Substitutions in a minibinder against a Diversisporales methyltransferase domain protein

The target was a methyltransferase type 12 domain-containing protein from Diversisporales, and the sequence used may represent a single domain of it. Its binding site consisted mostly of helices and adjoining loops.

Target sequence: MSSSSQINEIPDNNLINGNKQYFESIASTYDANPVCVTIAQKCTKALLNEAEFDPEKSEVLDFACGTGLISQEICAHVKTILGVDATKGMVDLYNKKVWQQGIDKEEMQAICLELKESEGDQLNGRKFDFVVCASSYHHLEDINSTTKVLANYLKPGGQLFVFDLKHDPKLAHKFFGQLSEHNHEHDHNIDNIISHKGGFNPTELEHALKSTELLEDINIDVAFEYHKWDEKDKCEYVFEFLRVKGRRKY

Starting binder, 68 residues: MLSKEEYLSIFKALLKKDGDDSDDKIDERMESAEDLSEDQLAVLVNFMERYLIKKQRRNDDDDDDDDD

Backbone model:
Amino acid sequence: MSSSSQINEIPDNNLINGNKQYFESIASTYDANPVCVTIAQKCTKALLNEAEFDPEKSEVLDFACGTGLISQEICAHVKTILGVDATKGMVDLYNKKVWQQGIDKEEMQAICLELKESEGDQLNGRKFDFVVCASSYHHLEDINSTTKVLANYLKPGGQLFVFDLKHDPKLAHKFFGQLSEHNHEHDHNIDNIISHKGGFNPTELEHALKSTELLEDINIDVAFEYHKWDEKDKCEYVFEFLRVKGRRKY
Amino acid sequence: MLSKEEYLSIFKALLKKDGDDSDDKIDERMESAEDLSEDQLAVLVNFMERYLIKKQRRNDDDDDDDDD
């Protein structure tokens, strides 16, 4: 029995805390995971085919940038990249790699920040020609609110690109189960890390972009396949990844 | 896949090619990479190779800025 006259407690959000804890625990070895590296390269190949980057003008926000696997693949094609990630260990490794290359932080850096709608804008009024978010929407509690935040950071005419696993009722749970195998410490905690274990239906991603009321020319398509040998089933599975794009209204 | 030693040798060569860093700065960056695995070094070398494309573009622009 309980009686409450006030509802102002801080929400217990196991997904946000679970994700931060998980990524802190694996940050130091993230770049050694060939699945992560390969998927980032395939995302980038698809992105470079569609985004009209200009190395002298294009300013890019890499949202949920992790250790910067997307950023490093596109850096030659853009003027600046700002990475944002809520996990300090990931951001530290991003910035360590940038320092190891001798790159000025004004050209390329990440900051540790949970980017969300707030008063005063979290990025000091800065807007971007492109916002990219790869392999991260499946960790989010609310893709609609996050998409709205990202759309607000685009300049008029700027473009949002999102990449993530396509829903397939026969296959999608096998993709994230395999990731748990590579990270044995967290196998039984997958529900605290991944909100969309079955991947995404294109319709729900389209709705997320449309619901912002800020984006037009919205298009969703399969961008690439990832082929993975499953040691348990002794067969090869083919996973499809979606590319979602939208342009900020003028 | 290259060996760890081969990756480290390539990374050092790329740092020297990049230009104006002192030997001390290059040594510092090499020390930061010494304990990385072959897979991690491959990522680091790939990053440097991507970035050098951009640096070469800038150097070509500077060479065109001769005042004869």

At the centre of the site, target Cys75, Val98, Ile103 and Met108 formed a hydrophobic patch, bordered by Gln72, Glu73, Lys97, Gln101 and Glu107. The binder laid its third helix across this surface, while its first two helices met the target around Trp99 and Gln100. All structures and outcomes were computed, and nothing was measured in a lab. Every substitution was made in the binder, on the running best.

With arginine 57 changed to histidine, the complex was predicted to bind far less tightly than the starting design. From the third helix, Arg57 had donated a hydrogen bond to the backbone of target Ala76. The shorter histidine may have been unable to reach it, but its placement was too uncertain to establish a cause. The starting design remained the running best.

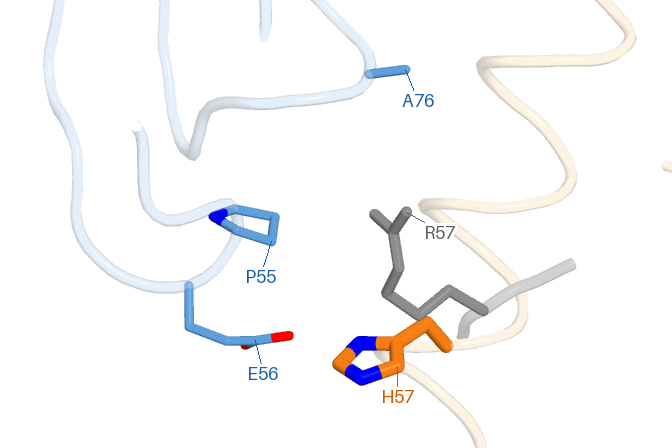
Arginine 57 to histidine, with the old side chain in gray, the new one in orange, and target Pro55, Glu56 and Ala76 in blue. These views use one predicted model apiece and draw its polar contacts as dashes; the discussion ignores those that don't recur across predictions.

For alanine 33 to leucine, predicted binding improved relative to the running best. Ala33, in the second helix, had only grazed target Gln100, whereas leucine rested against it, probably filling space that a methyl group left open. Binder Phe11 and Arg57 gained packing with target Gln101 and Pro55, respectively, while binder Ser32 and Leu44 lost theirs with target Trp99 and Gln100. Leu33 was carried forward.

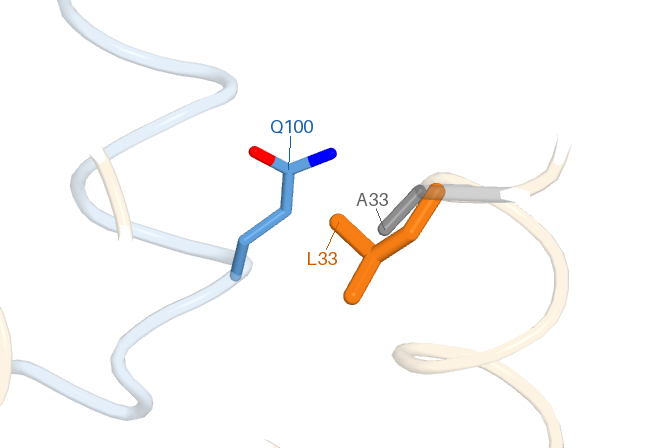
Alanine 33 to leucine, beside target Gln100.

Checked in silico, phenylalanine 47 to glutamine looked like a downgrade. The ring had extended from the third helix into the target's hydrophobic patch, also touching target Gln72, Lys97 and Gln101. Glutamine touched only Gln72, and binder Val43, Leu44 and Asn46 lost their hydrogen bonds to the target. Leaving the patch uncovered apparently unsettled the neighbouring contacts too. Phe47 was kept.

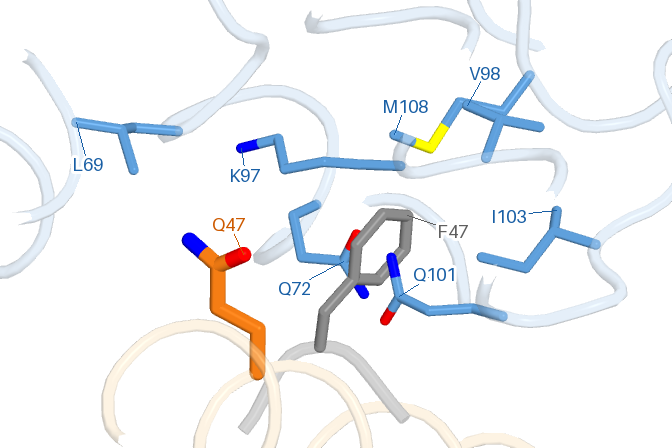
Phenylalanine 47 to glutamine, among target Leu69, Gln72, Lys97, Val98, Gln101, Ile103 and Met108.

The aspartate 61 to glutamate mutant was modelled as binding about as tightly as the running best. Asp61, late in the third helix, sat close to the similarly negative target Glu56. Glutamate lengthened the side chain but left that pairing of like charges in place, which may explain the lack of effect. It was not adopted.

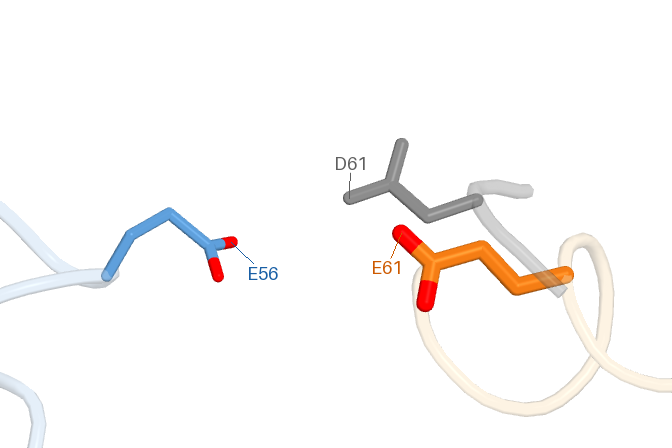
Aspartate 61 to glutamate, near target Glu56.

With phenylalanine 47 changed to leucine, computed binding deteriorated sharply against the running best. Like glutamine, leucine retained only the contact with target Gln72. Binder Gln40 also came away from target Asp31 and Ala32, and the backbone of binder Val43 lost its hydrogen bond to Gln72. Hydrophobicity seemed insufficient without the reach and breadth of the ring, and the mutant was dropped.

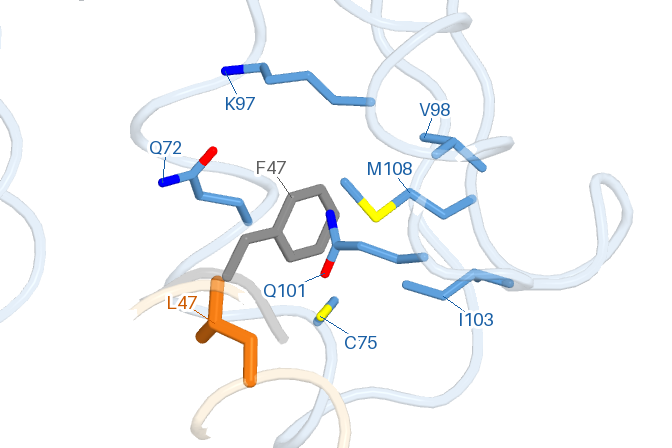
Phenylalanine 47 to leucine, among target Gln72, Cys75, Lys97, Val98, Gln101, Ile103 and Met108.

In silico, methionine 48 to serine looked like an upgrade on the running best. Met48, in the third helix, had leaned against target Gln101 and hydrogen-bonded to it through the backbone. Serine kept that bond and replaced the packing with a side-chain hydrogen bond, suggesting that a small hydroxyl group suited the glutamine amide better. Binder Leu15 also settled against Gln101, and binder Arg50 against target Glu73. Ser48 joined Leu33 in the running best.

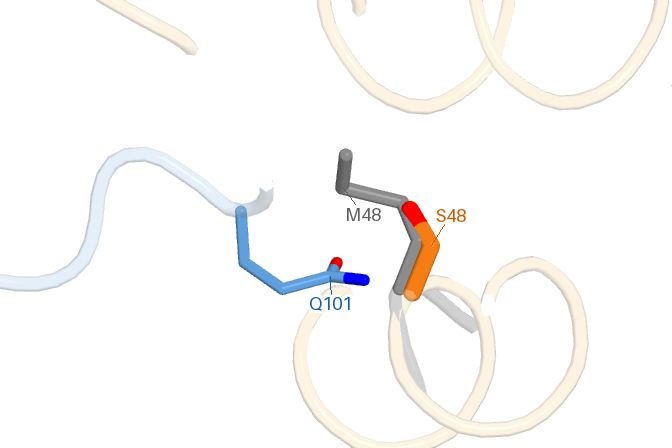
Methionine 48 to serine, beside target Gln101.

The complex carrying leucine 44 to glutamine was predicted to be about as tight as that of the running best. Both residues, in the third helix, lay against target Lys97 and made a backbone hydrogen bond to target Gln101. Glutamine added side-chain hydrogen bonds to target Gln100 and Gln101, but these may only have repaid the cost of taking its amide out of water. Leu44 stayed.

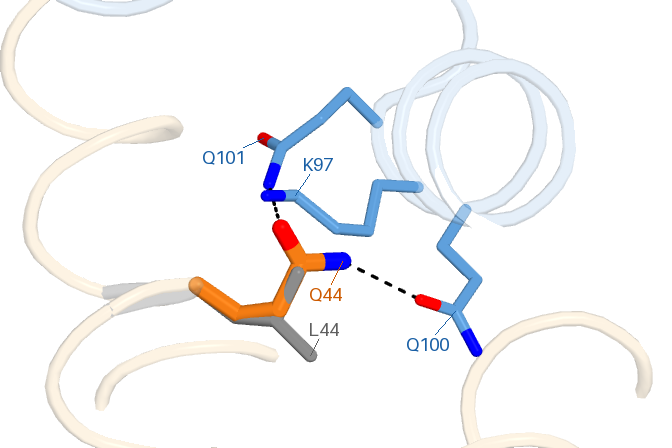
Leucine 44 to glutamine, with target Lys97, Gln100 and Gln101.

For aspartate 61 to arginine, predicted binding was essentially unchanged from the running best. The reversal turned the like-charge pairing with target Glu56 into a salt bridge. Since aspartate, glutamate and arginine all fared alike, water probably screened the charges at this edge of the interface. Arginine was not retained.

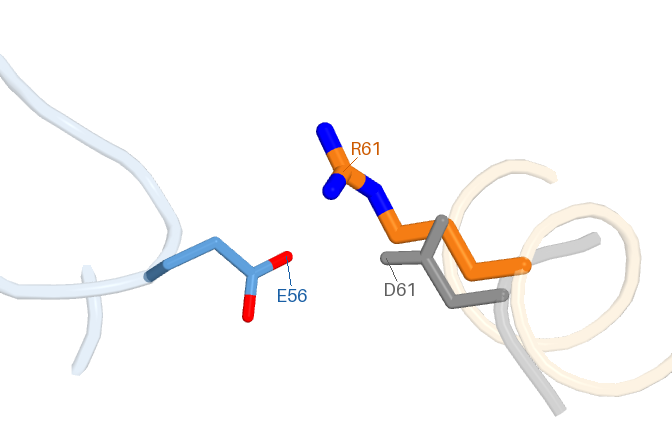
Aspartate 61 to arginine, near target Glu56.

When modelled, aspartate 18 to arginine looked like a wash. Asp18, in a binder loop, had made no consistent contact with the target. Arginine reached target Gln101, lying against it and hydrogen-bonding to its backbone, while binder Lys54 lost its packing with target Glu107. That loss, or the cost of ordering a flexible side chain, may have cancelled the gain. The running best kept Asp18.

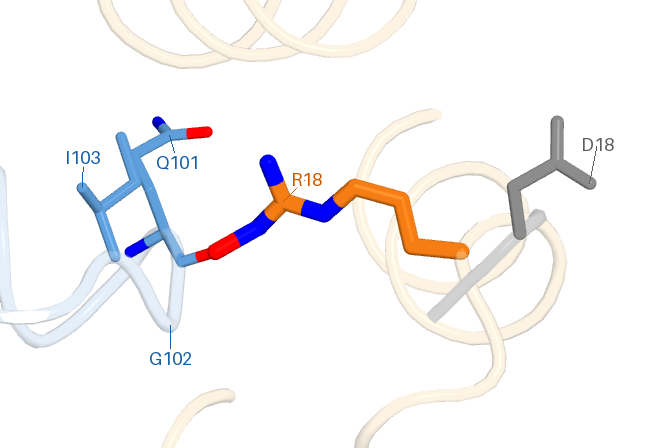
Aspartate 18 to arginine, with target Gln101, Gly102 and Ile103.

The arginine 50 to histidine mutant was expected to bind about as tightly as the running best. Arg50, in the third helix, had formed a salt bridge with target Glu73 and rested against it. Histidine preserved the packing and supplied a hydrogen bond, so a polar partner without a full charge appeared sufficient. The substitution was not carried forward.

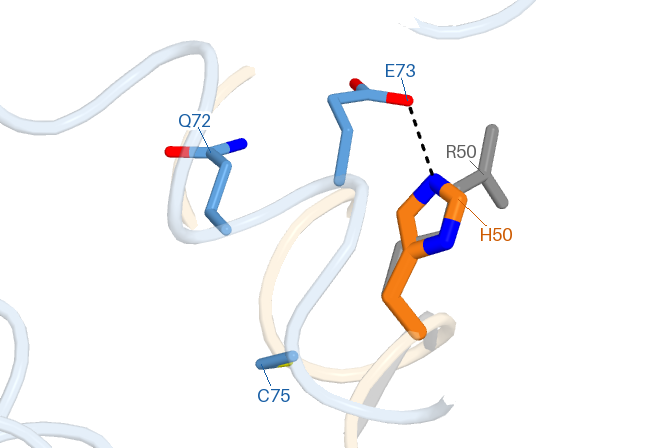
Arginine 50 to histidine, with target Gln72, Glu73 and Cys75.

On changing leucine 44 to isoleucine, predicted binding fell far below that of the running best. Isoleucine touched target Lys97 and Gln101 but lacked the backbone hydrogen bond to Gln101 that leucine and glutamine had shared. Binder Leu15, Lys54 and Arg57 also lost packing contacts. Branching next to the backbone may have altered how the helix sat on the target. The mutant was discarded.

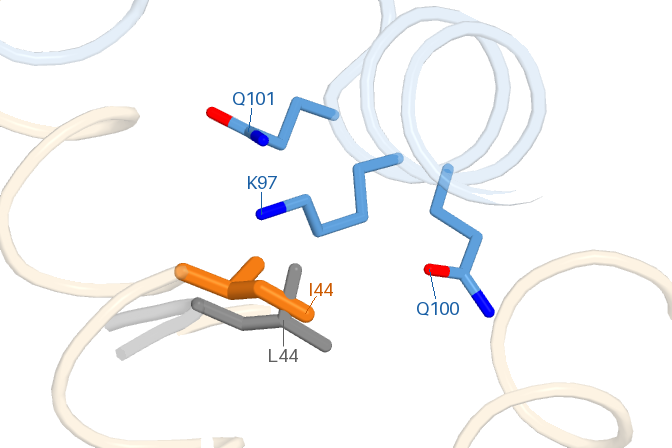
Leucine 44 to isoleucine, with target Lys97, Gln100 and Gln101.

Checked computationally, phenylalanine 47 to isoleucine looked like a large downgrade. Again the only contact left at this position was with target Gln72. Binder Ser32 and Arg50 gained hydrogen bonds, but binder Arg29, Asp39 and Gln40 gave up contacts with target Gln100, Ala32 and Ser28, respectively. Glutamine, leucine and isoleucine had all missed the hydrophobic patch, which pointed to a need for the ring's size and shape. Phe47 remained.

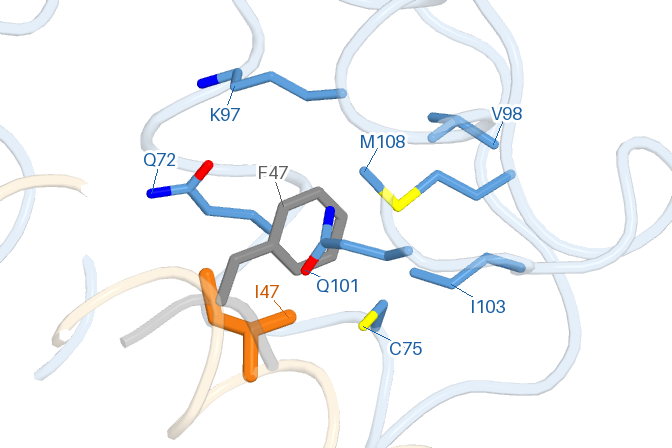
Phenylalanine 47 to isoleucine, among target Gln72, Cys75, Lys97, Val98, Gln101, Ile103 and Met108.

With asparagine 46 changed to tyrosine, the complex was predicted to be far weaker than that of the running best. Asn46, in the third helix, had hydrogen-bonded to target Glu73. Tyrosine did the same and added packing, so its own contacts did not explain the result. Its bulk may have shifted the binder, whose Ser32, Leu44 and Phe47 gained contacts as its Leu15, Arg29 and Gln40 lost others. Asn46 was kept.

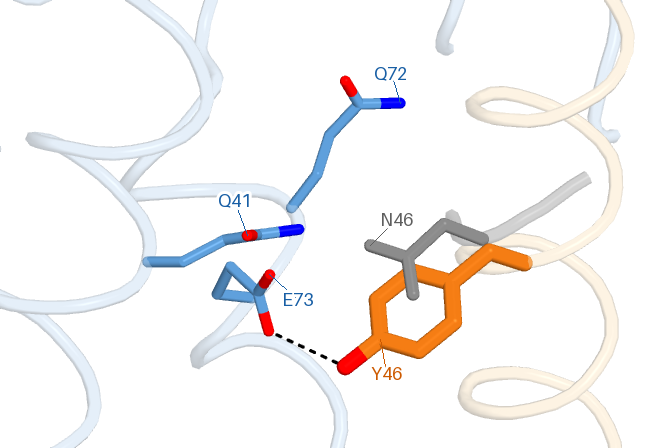
Asparagine 46 to tyrosine, with target Gln41, Gln72 and Glu73.

For tyrosine 51 to valine, computed binding deteriorated greatly relative to the running best. One helical turn from binder Phe47, Tyr51 had covered target Cys75, Ile103 and Glu107 and hydrogen-bonded to that glutamate. Valine reached only Ile103, and binder Arg50 lost its packing with target Glu73. Losing the ring, the hydroxyl or both probably accounted for the decline. Tyr51 stayed.

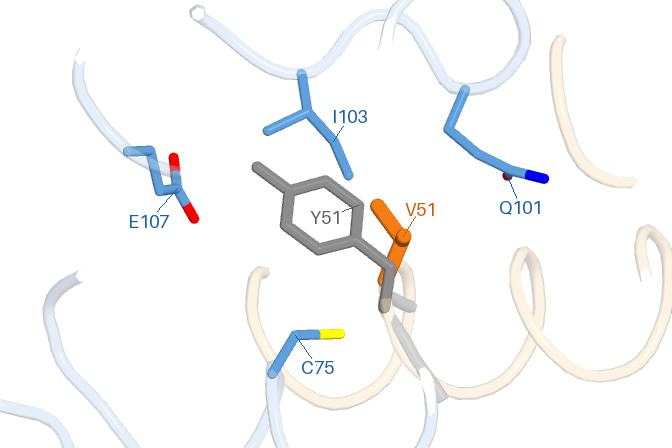
Tyrosine 51 to valine, with target Cys75, Gln101, Ile103 and Glu107.

In silico, leucine 44 to serine came out about level with the running best. Serine gave up the contact with target Lys97 but preserved the backbone hydrogen bond to target Gln101. Leucine, glutamine and serine all made that bond while isoleucine did not, suggesting that it mattered more than side-chain size. Leu44 was retained.

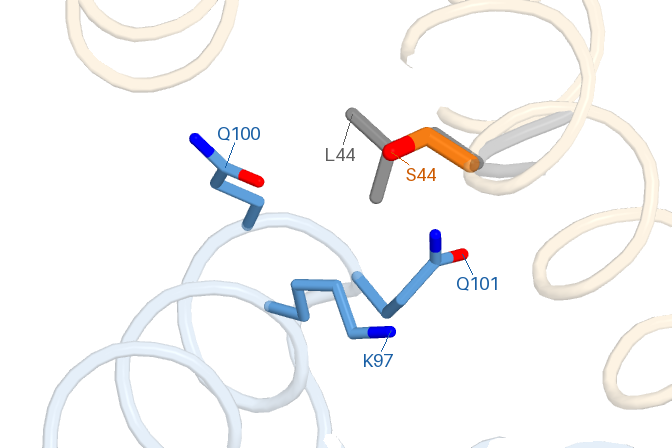
Leucine 44 to serine, with target Lys97, Gln100 and Gln101.

The best design overall combined alanine 33 to leucine with methionine 48 to serine. It was predicted to bind far better than the starting design, and its interface was modelled with confidence.

Final binder: MLSKEEYLSIFKALLKKDGDDSDDKIDERMESLEDLSEDQLAVLVNFSERYLIKKQRRNDDDDDDDDD

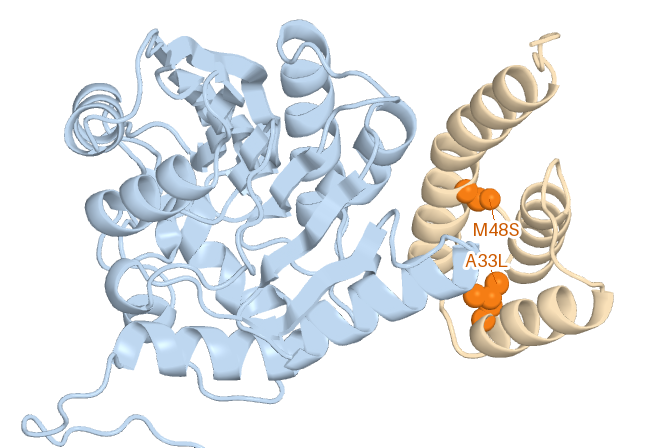
The whole final complex, with the target in pale blue, the binder in pale orange, and the substituted Leu33 and Ser48 side chains as orange spheres.

The predictions favored an interface carried by the binder's third helix, with aromatic Phe47 on the hydrophobic patch and Tyr51 spanning from that patch to target Glu107. They also preferred a compact asparagine at binder position 46 beside target Glu73, and a long arginine at 57 reaching the backbone of target Ala76. The gains came from a larger hydrophobic residue at binder position 33 against target Gln100, and a small hydrogen-bonding one at 48 against target Gln101.

Binder position 44 accepted varied side chains where its backbone hydrogen bond survived, and position 50 accepted histidine, while a new loop contact at 18 or a salt bridge at 61 brought no predicted benefit. The changes to avoid, according to the predictions, were smaller non-aromatic residues at 47 or 51, beta-branched isoleucine at 44, bulky tyrosine at 46 and histidine at 57.